Target, the ribonuclease P protein component of a Gammaproteobacteria bacterium: MAGLAHDFPVTRRLHERATYDWVFKHTEYRHHDKCFMVLASRGKSEQGRLGVIVGKSNINKAVCRNRFKRITREAFRKTSNHYLDIIVLAKSQGDSLSKQDLCERLTLAFNKLIQKSEDKRDQALRD

Starting binder, a nanobody numbered sequentially along its chain: QVQLQESGGGLVQAGGSLRLSCAASGSTLSTYIVGWYRQAPGKEREFVAGIILEEYTNYADSVKGRFTISRDNAKNTVYLQMNSLKPEDTAVYYCAVGSYGLFDDWINGGGRGFYWGQGTQVTVSS

The two are predicted to dock like this:
Amino acid sequence: MAGLAHDFPVTRRLHERATYDWVFKHTEYRHHDKCFMVLASRGKSEQGRLGVIVGKSNINKAVCRNRFKRITREAFRKTSNHYLDIIVLAKSQGDSLSKQDLCERLTLAFNKLIQKSEDKRDQALRD
Amino acid sequence: QVQLQESGGGLVQAGGSLRLSCAASGSTLSTYIVGWYRQAPGKEREFVAGIILEEYTNYADSVKGRFTISRDNAKNTVYLQMNSLKPEDTAVYYCAVGSYGLFDDWINGGGRGFYWGQGTQVTVSS
Repeated sequence: MAGLAHDFPVTRRLHERATYDWVFKHTEYRHHDKCFMVLASRGKSEQGRLGVIVGKSNINKAVCRNRFKRITREAFRKTSNHYLDIIVLAKSQGDSLSKQDLCERLTLAFNKLIQKSEDKRDQALRD
Repeated sequence: QVQLQESGGGLVQAGGSLRLSCAASGSTLSTYIVGWYRQAPGKEREFVAGIILEEYTNYADSVKGRFTISRDNAKNTVYLQMNSLKPEDTAVYYCAVGSYGLFDDWINGGGRGFYWGQGTQVTVSS
């Protein structure tokens, strides 16, 4: 069940329409940033998965949309093992940050949501 | 099965404002992508604005800064506030909803597989 926490293979990608629909309908954790929004739900997979949504009306140029996706995937690869399905939605200011700043903000966002999910699990075990 | 009813259309002078409403029944809007689309005579239907979860919005370039989409989950209703209207905004406006599994089409301005309302006419006189 434990995989390499820093890999981003196909099995760690959200690409099924039903899985995206499930996360949106059952969002348990949210993080808001000026440049993006992060949604998370406990997934069915033994490893956490990532989906990235970048609208043309939010980030106009294709090269900039691909840059946002790439940086988000890099930040996700640095996360520890977890069981969250995570969706990142780029906002209109999503291409305004340096690679380093965007990666740092995304990493902090991911770790906060992972910690919240760990805290909730620990509380349920005590109860 | 979700059913949609648009209202609030009408005739307005250029520079004026209208607020469109889309009331939903048969299902809860909060779990759908919700969009407004429009179709002018002789043209293809085009995306105007969309919203995911009260918070994430998309707009066509032609309406950015003038139109605002919003959602009231308690009333199961989505709105389109249209300000600074121009004659080229004249069209039938449609409310449409889709599951989040259709986001790849929606993010490119599409609405394939969506459930559609009947439409409401907006006419902007010069």

The target site combines a helical stretch (Arg17, Tyr20, Asp21, Phe24, Lys25), strands (Arg30, His32, Met37, Leu39, Ile53, Leu89, Ala90) and loops (Thr27, Gly55 to Asn58, Lys91). The nanobody meets it mainly through CDR2 and CDR3. All structures and outcomes here are computed, and none has been checked by experiment. Each candidate is compared with the baseline, the best design so far.

## Position 101

What does G101D do in CDR3? It is predicted to be deleterious, and the baseline stays. The binder's Gly101 makes a backbone hydrogen bond to the target's Arg17, but with aspartate no reliable pose emerges. Crowding or repulsion from the target's Asp21 is a possible cause.

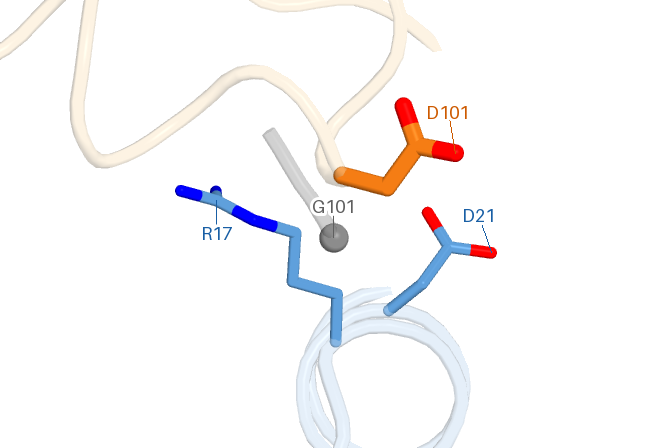
G101D is shown with the old residue in gray, the new in orange and the target's Arg17 and Asp21 in blue. Only one of the repeated predictions is pictured each time, with dashes for its possible hydrogen bonds; the text goes by what most predictions agree on, which may be fewer bonds.

## Position 58

How does N58F in CDR2 fare? It is predicted to boost binding and becomes the baseline. The binder's asparagine hydrogen-bonds to the target's Ser57 and Asn58, whereas phenylalanine only grazes them. The binder's Tyr100 gains packing on the target's Lys25, but the contacts do not clearly explain the gain.

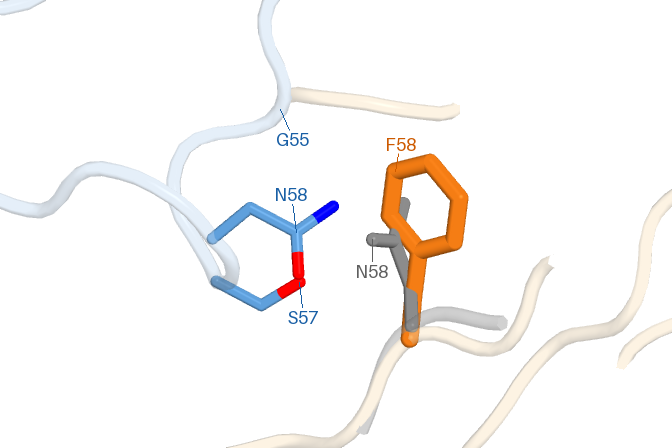
N58F is shown with the target's Gly55, Ser57 and Asn58.

## Positions 56, 101 and 104

What follows from combining Y56F, G101S and D104L? The candidate is predicted to destabilize the complex and is dropped. In the baseline, the binder's Tyr56 packs against the target's Met37, Leu89 and Ala90 and hydrogen-bonds to its Asn58 and Ala90 backbone, while the binder's Gly101 and Asp104 contribute little contact. The new pose is too uncertain to reveal what is responsible.

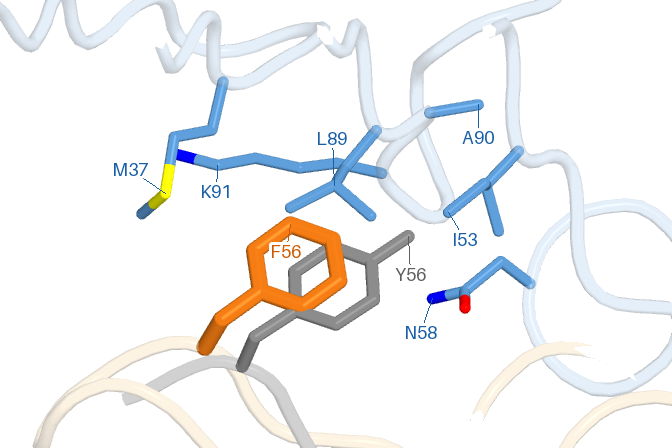
Y56F is shown with the target's Met37, Asn58, Leu89 and Ala90.

## Positions 52, 101 and 103

And I52L with G101S and F103I? This set is predicted to be advantageous and is carried forward. The binder's Leu52 keeps the target's Phe24 and adds Leu89, and its Ile103 keeps the target's Ile53 and adds Phe24. Ser101, like the glycine before it, makes only glancing contact.

Elsewhere, the binder's Ile107 and Asn108 gain contacts with the target's Ile53 and Lys56 respectively, while its Tyr100 loses a hydrogen bond to Asp21 and its Leu102 leaves Arg17. Fuller hydrophobic packing may outweigh these losses.

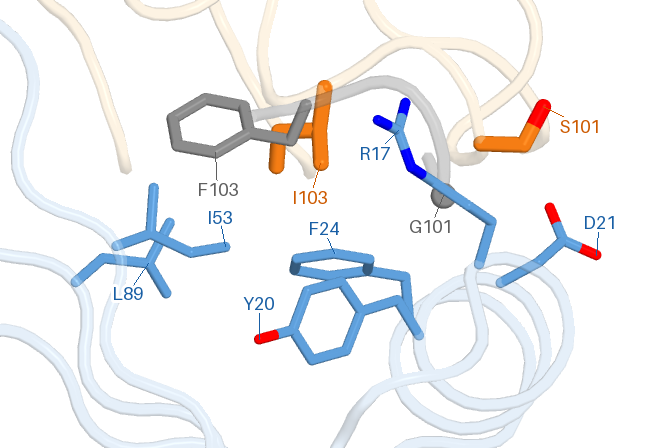
F103I and G101S are shown with the target's Arg17, Asp21, Phe24 and Ile53.

## Position 55

Does shortening an acid with E55D matter? It is predicted to be neutral, so the baseline stands. The binder's Glu55 rests against the target's His32; aspartate hydrogen-bonds to that histidine and forms a salt bridge with Arg30. These bonds may only repay the cost of shedding water.

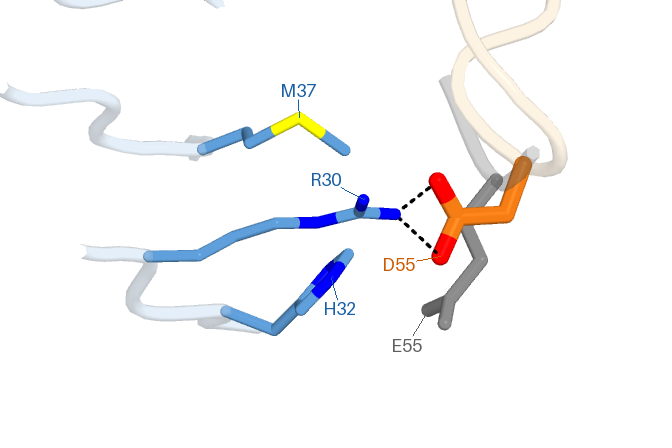
E55D is shown with the target's Arg30, His32 and Met37.

## Positions 56, 104 and 107

What happens with Y56F, D104L and I107V? Together they are predicted to stabilize the complex, giving a new baseline. The binder's Phe56 gives up tyrosine's hydrogen bonds but still packs on the target's Met37, Leu89 and Lys91. Position 104 trades a salt bridge with the target's Arg17 for packing on Tyr20, and the binder's Asp105 takes over the bridge.

The binder's Val107 keeps the target's Ile53 and Gly55 and adds a backbone hydrogen bond to Lys56, which the binder's Asn108 releases. Y56F and D104L also appeared in a rejected candidate, so their effect seems to depend on their neighbors.

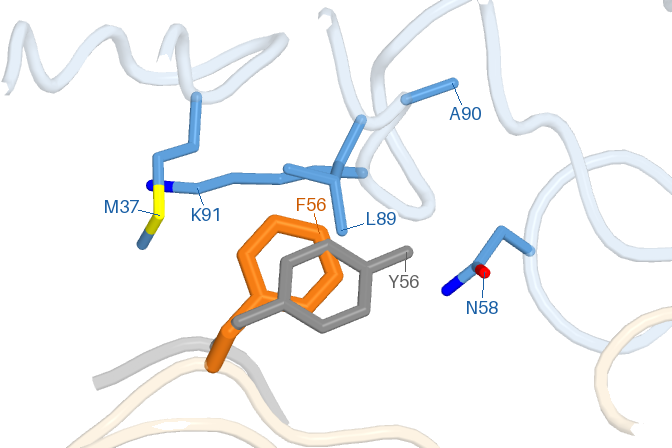
Y56F is shown with the target's Met37, Asn58, Leu89, Ala90 and Lys91.

## Positions 31, 58 and 104

How do T31H, F58P and L104I compare? They are predicted to diminish binding and are discarded. In CDR1, histidine loses threonine's faint contact with the target's Lys25. Proline only brushes the target's Asn58, where phenylalanine packed, and isoleucine at 104 meets the target's Ile53 instead of Tyr20. Either packing change could contribute.

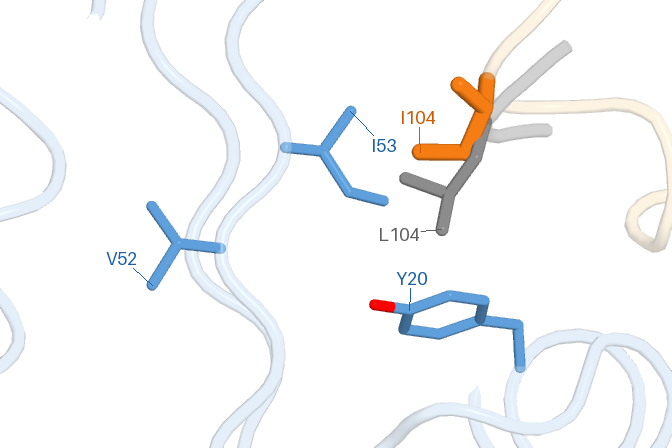
L104I is shown with the target's Tyr20, Val52 and Ile53.

## Charge at position 55

What does the charge reversal E55R do? It is predicted to be tolerated, with no real gain, and is not kept. Neither side chain holds a steady target contact here, which probably explains the indifference.

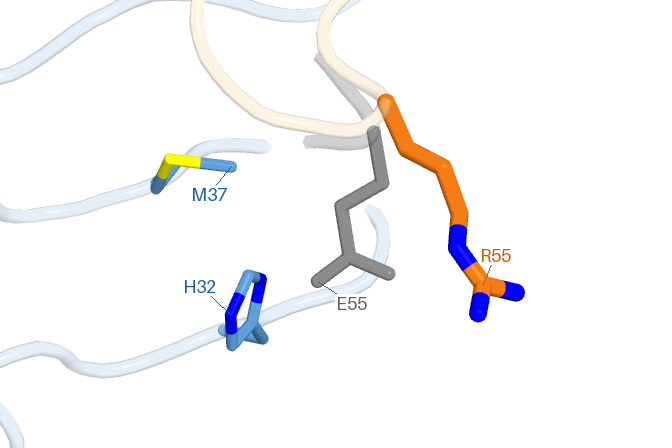
E55R is shown with the target's His32 and Met37.

## Positions 31, 55 and 58

What comes of T31S, E55D and F58Y? The trio is predicted to be beneficial and becomes the baseline. The binder's Ser31 skims the target's Lys25, as threonine did, and its Asp55 now just reaches Met37. Its Tyr58 packs on the target's Ser57 as well as Asn58. A ring with a polar tip may suit this polar loop, though F58Y is not tested alone.

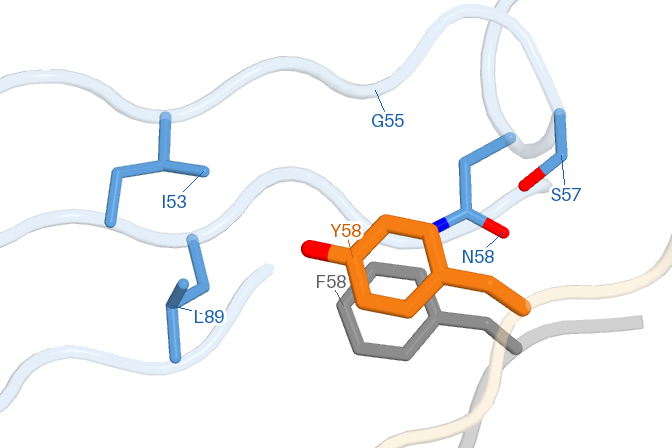
F58Y is shown with the target's Gly55, Ser57 and Asn58.

## Positions 100, 101 and 105

How does CDR3 take Y100V, S101G and D105N? They are predicted to be strongly damaging, and the baseline is unchanged. Valine retains tyrosine's packing on the target's Asp21 and Phe24. However, glycine loses serine's packing and backbone hydrogen bond to the target's Arg17, and uncharged asparagine loses the salt bridge to it. The binder's Ile103 and Leu104 also leave the target's Tyr20, suggesting that the loop's hold on the helix has loosened.

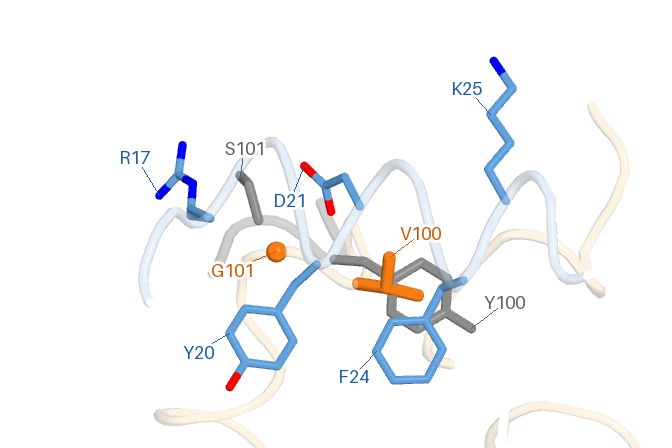
Y100V and S101G are shown with the target's Arg17, Tyr20, Asp21 and Phe24.

## Positions 53 and 104

What about L53Y with L104A? The pair is predicted to destabilize the complex greatly and is rejected. The binder's Tyr53 keeps leucine's contacts with the target's Phe24 and Leu39 and adds Thr27, Arg30 and Met37. Small Ala104 loses the target's Tyr20, and the binder's Asp105 loses its bridge to Arg17. Those losses may dominate, or the tyrosine may crowd its site.

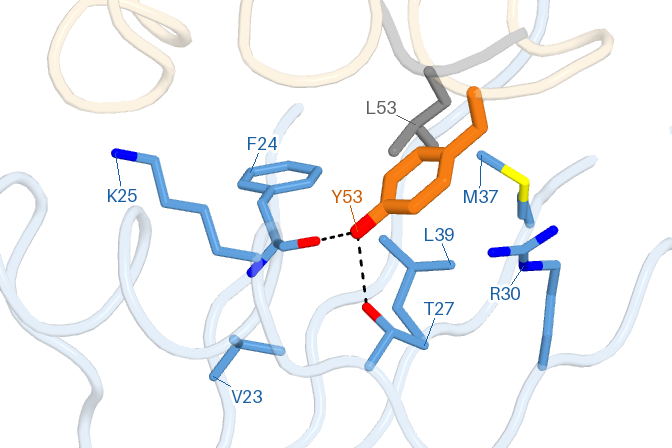
L53Y is shown with the target's Phe24, Thr27, Arg30, Met37 and Leu39.

## Positions 53 and 59

Where do L53Q and Y59H lead? They are predicted to boost binding and are both kept. Like leucine, the binder's Gln53 packs on the target's Phe24 and Leu39, but its amide also allows hydrogen bonds to Thr27 and the Phe24 backbone. The binder's Glu54 newly engages the target's Arg30 and His32. His59 touches the target's Ser57 as lightly as tyrosine did, so glutamine seems the likelier contributor.

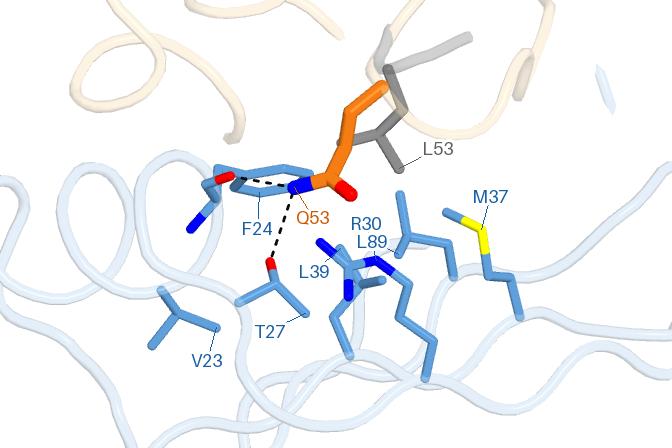
L53Q is shown with the target's Phe24, Thr27, Arg30 and Leu39.

## Positions 58, 101 and 108

What is the effect of Y58K, S101T and N108G? The candidate is predicted to be severely deleterious and is set aside. In the baseline, the binder's Tyr58 lies against the target's Asn58, its Ser101 holds Arg17 and its Asn108 grazes Lys56. No trustworthy pose is found after the substitutions, so the cause remains open.

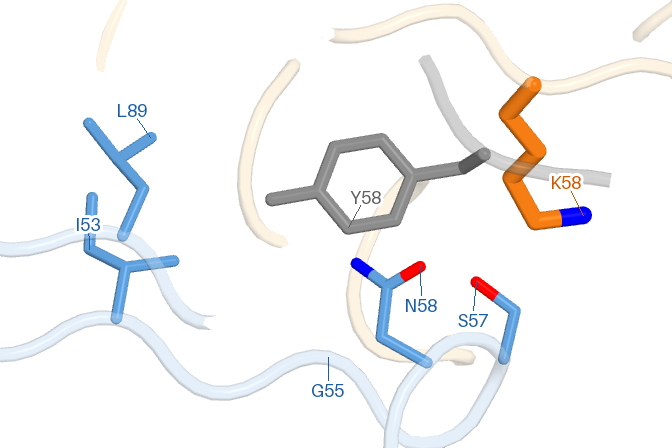
Y58K is shown with the target's Gly55, Ser57 and Asn58.

## Positions 53, 56 and 101

What if Q53L, F56Y and S101G restore the starting residues? Binding is predicted to diminish sharply, so the baseline holds. The binder's Tyr56 regains hydrogen bonds to the target's Asn58 and Ala90 backbone, but loses Met37. Leucine still packs on the target's Phe24 and Leu39 without glutamine's hydrogen bonds, and glycine loses the hold on Arg17. The binder's Glu54 also leaves the target's Arg30 and His32. The recovered bonds apparently cannot offset these losses.

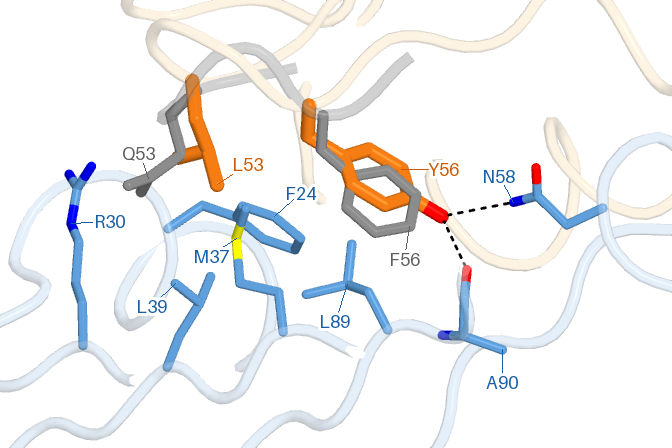
F56Y and Q53L are shown with the target's Phe24, Met37, Leu39, Asn58 and Ala90.

## Position 108

Does N108S change anything? It is predicted to be neutral and is not adopted. The binder's asparagine only brushes the target's Lys56 and serine has no lasting contact, so little seems to be at stake.

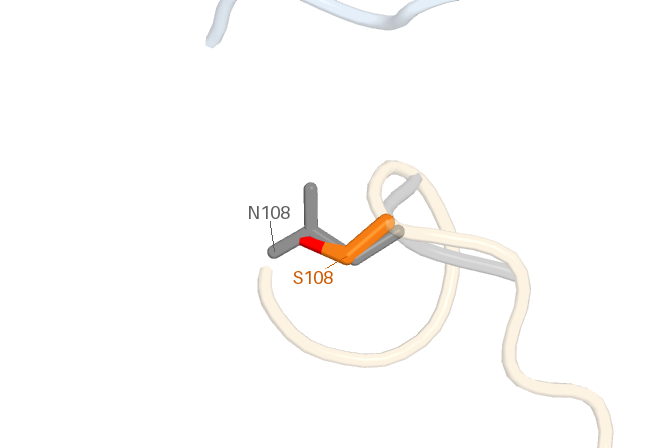
N108S is shown with no target residue near enough to draw.

## What the target wants

The best design, established by L53Q and Y59H, has a confidently modelled interface and is predicted to bind far better than the start: QVQLQESGGGLVQAGGSLRLSCAASGSTLSSYIVGWYRQAPGKEREFVAGILQEDFTYHADSVKGRFTISRDNAKNTVYLQMNSLKPEDTAVYYCAVGSYSLILDWVNGGGRGFYWGQGTQVTVSS

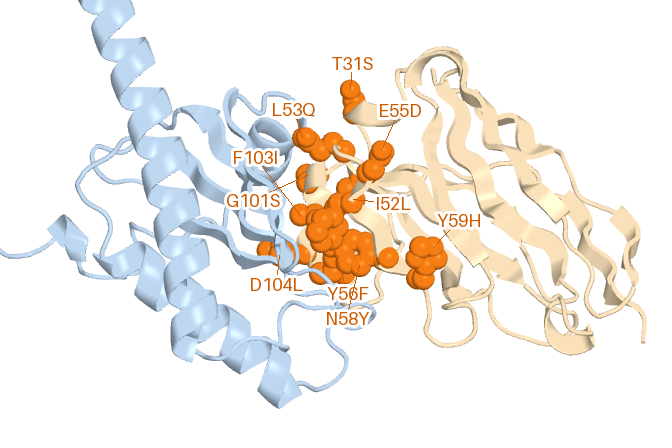
The final complex is shown with the target in pale blue, the binder in pale orange and side chains that differ from the start as orange spheres.

The predictions favor hydrophobic cover of the target's Tyr20, Phe24 and Ile53, supplied by the binder's Leu52, Tyr100, Ile103, Leu104 and Val107. They favor aromatic rings at binder position 56, against the target's Met37 and Leu89 to Lys91, and at 58, against its Asn58.

Polar contacts complete the preferred pattern. The binder's Gln53 combines packing with hydrogen bonds at the target's Phe24 and Thr27, its acidic Glu54 pairs with Arg30 and His32, and its Ser101 and acidic Asp105 hold Arg17. Binder positions 55 and 108 appear permissive.

The clearest thing to avoid in the binder is aspartate at 101. The predictions also disfavor combinations that return 101 to glycine, remove the ring at 58, shrink Leu104 or break the salt bridge from Asp105, although none of these changes is tested alone.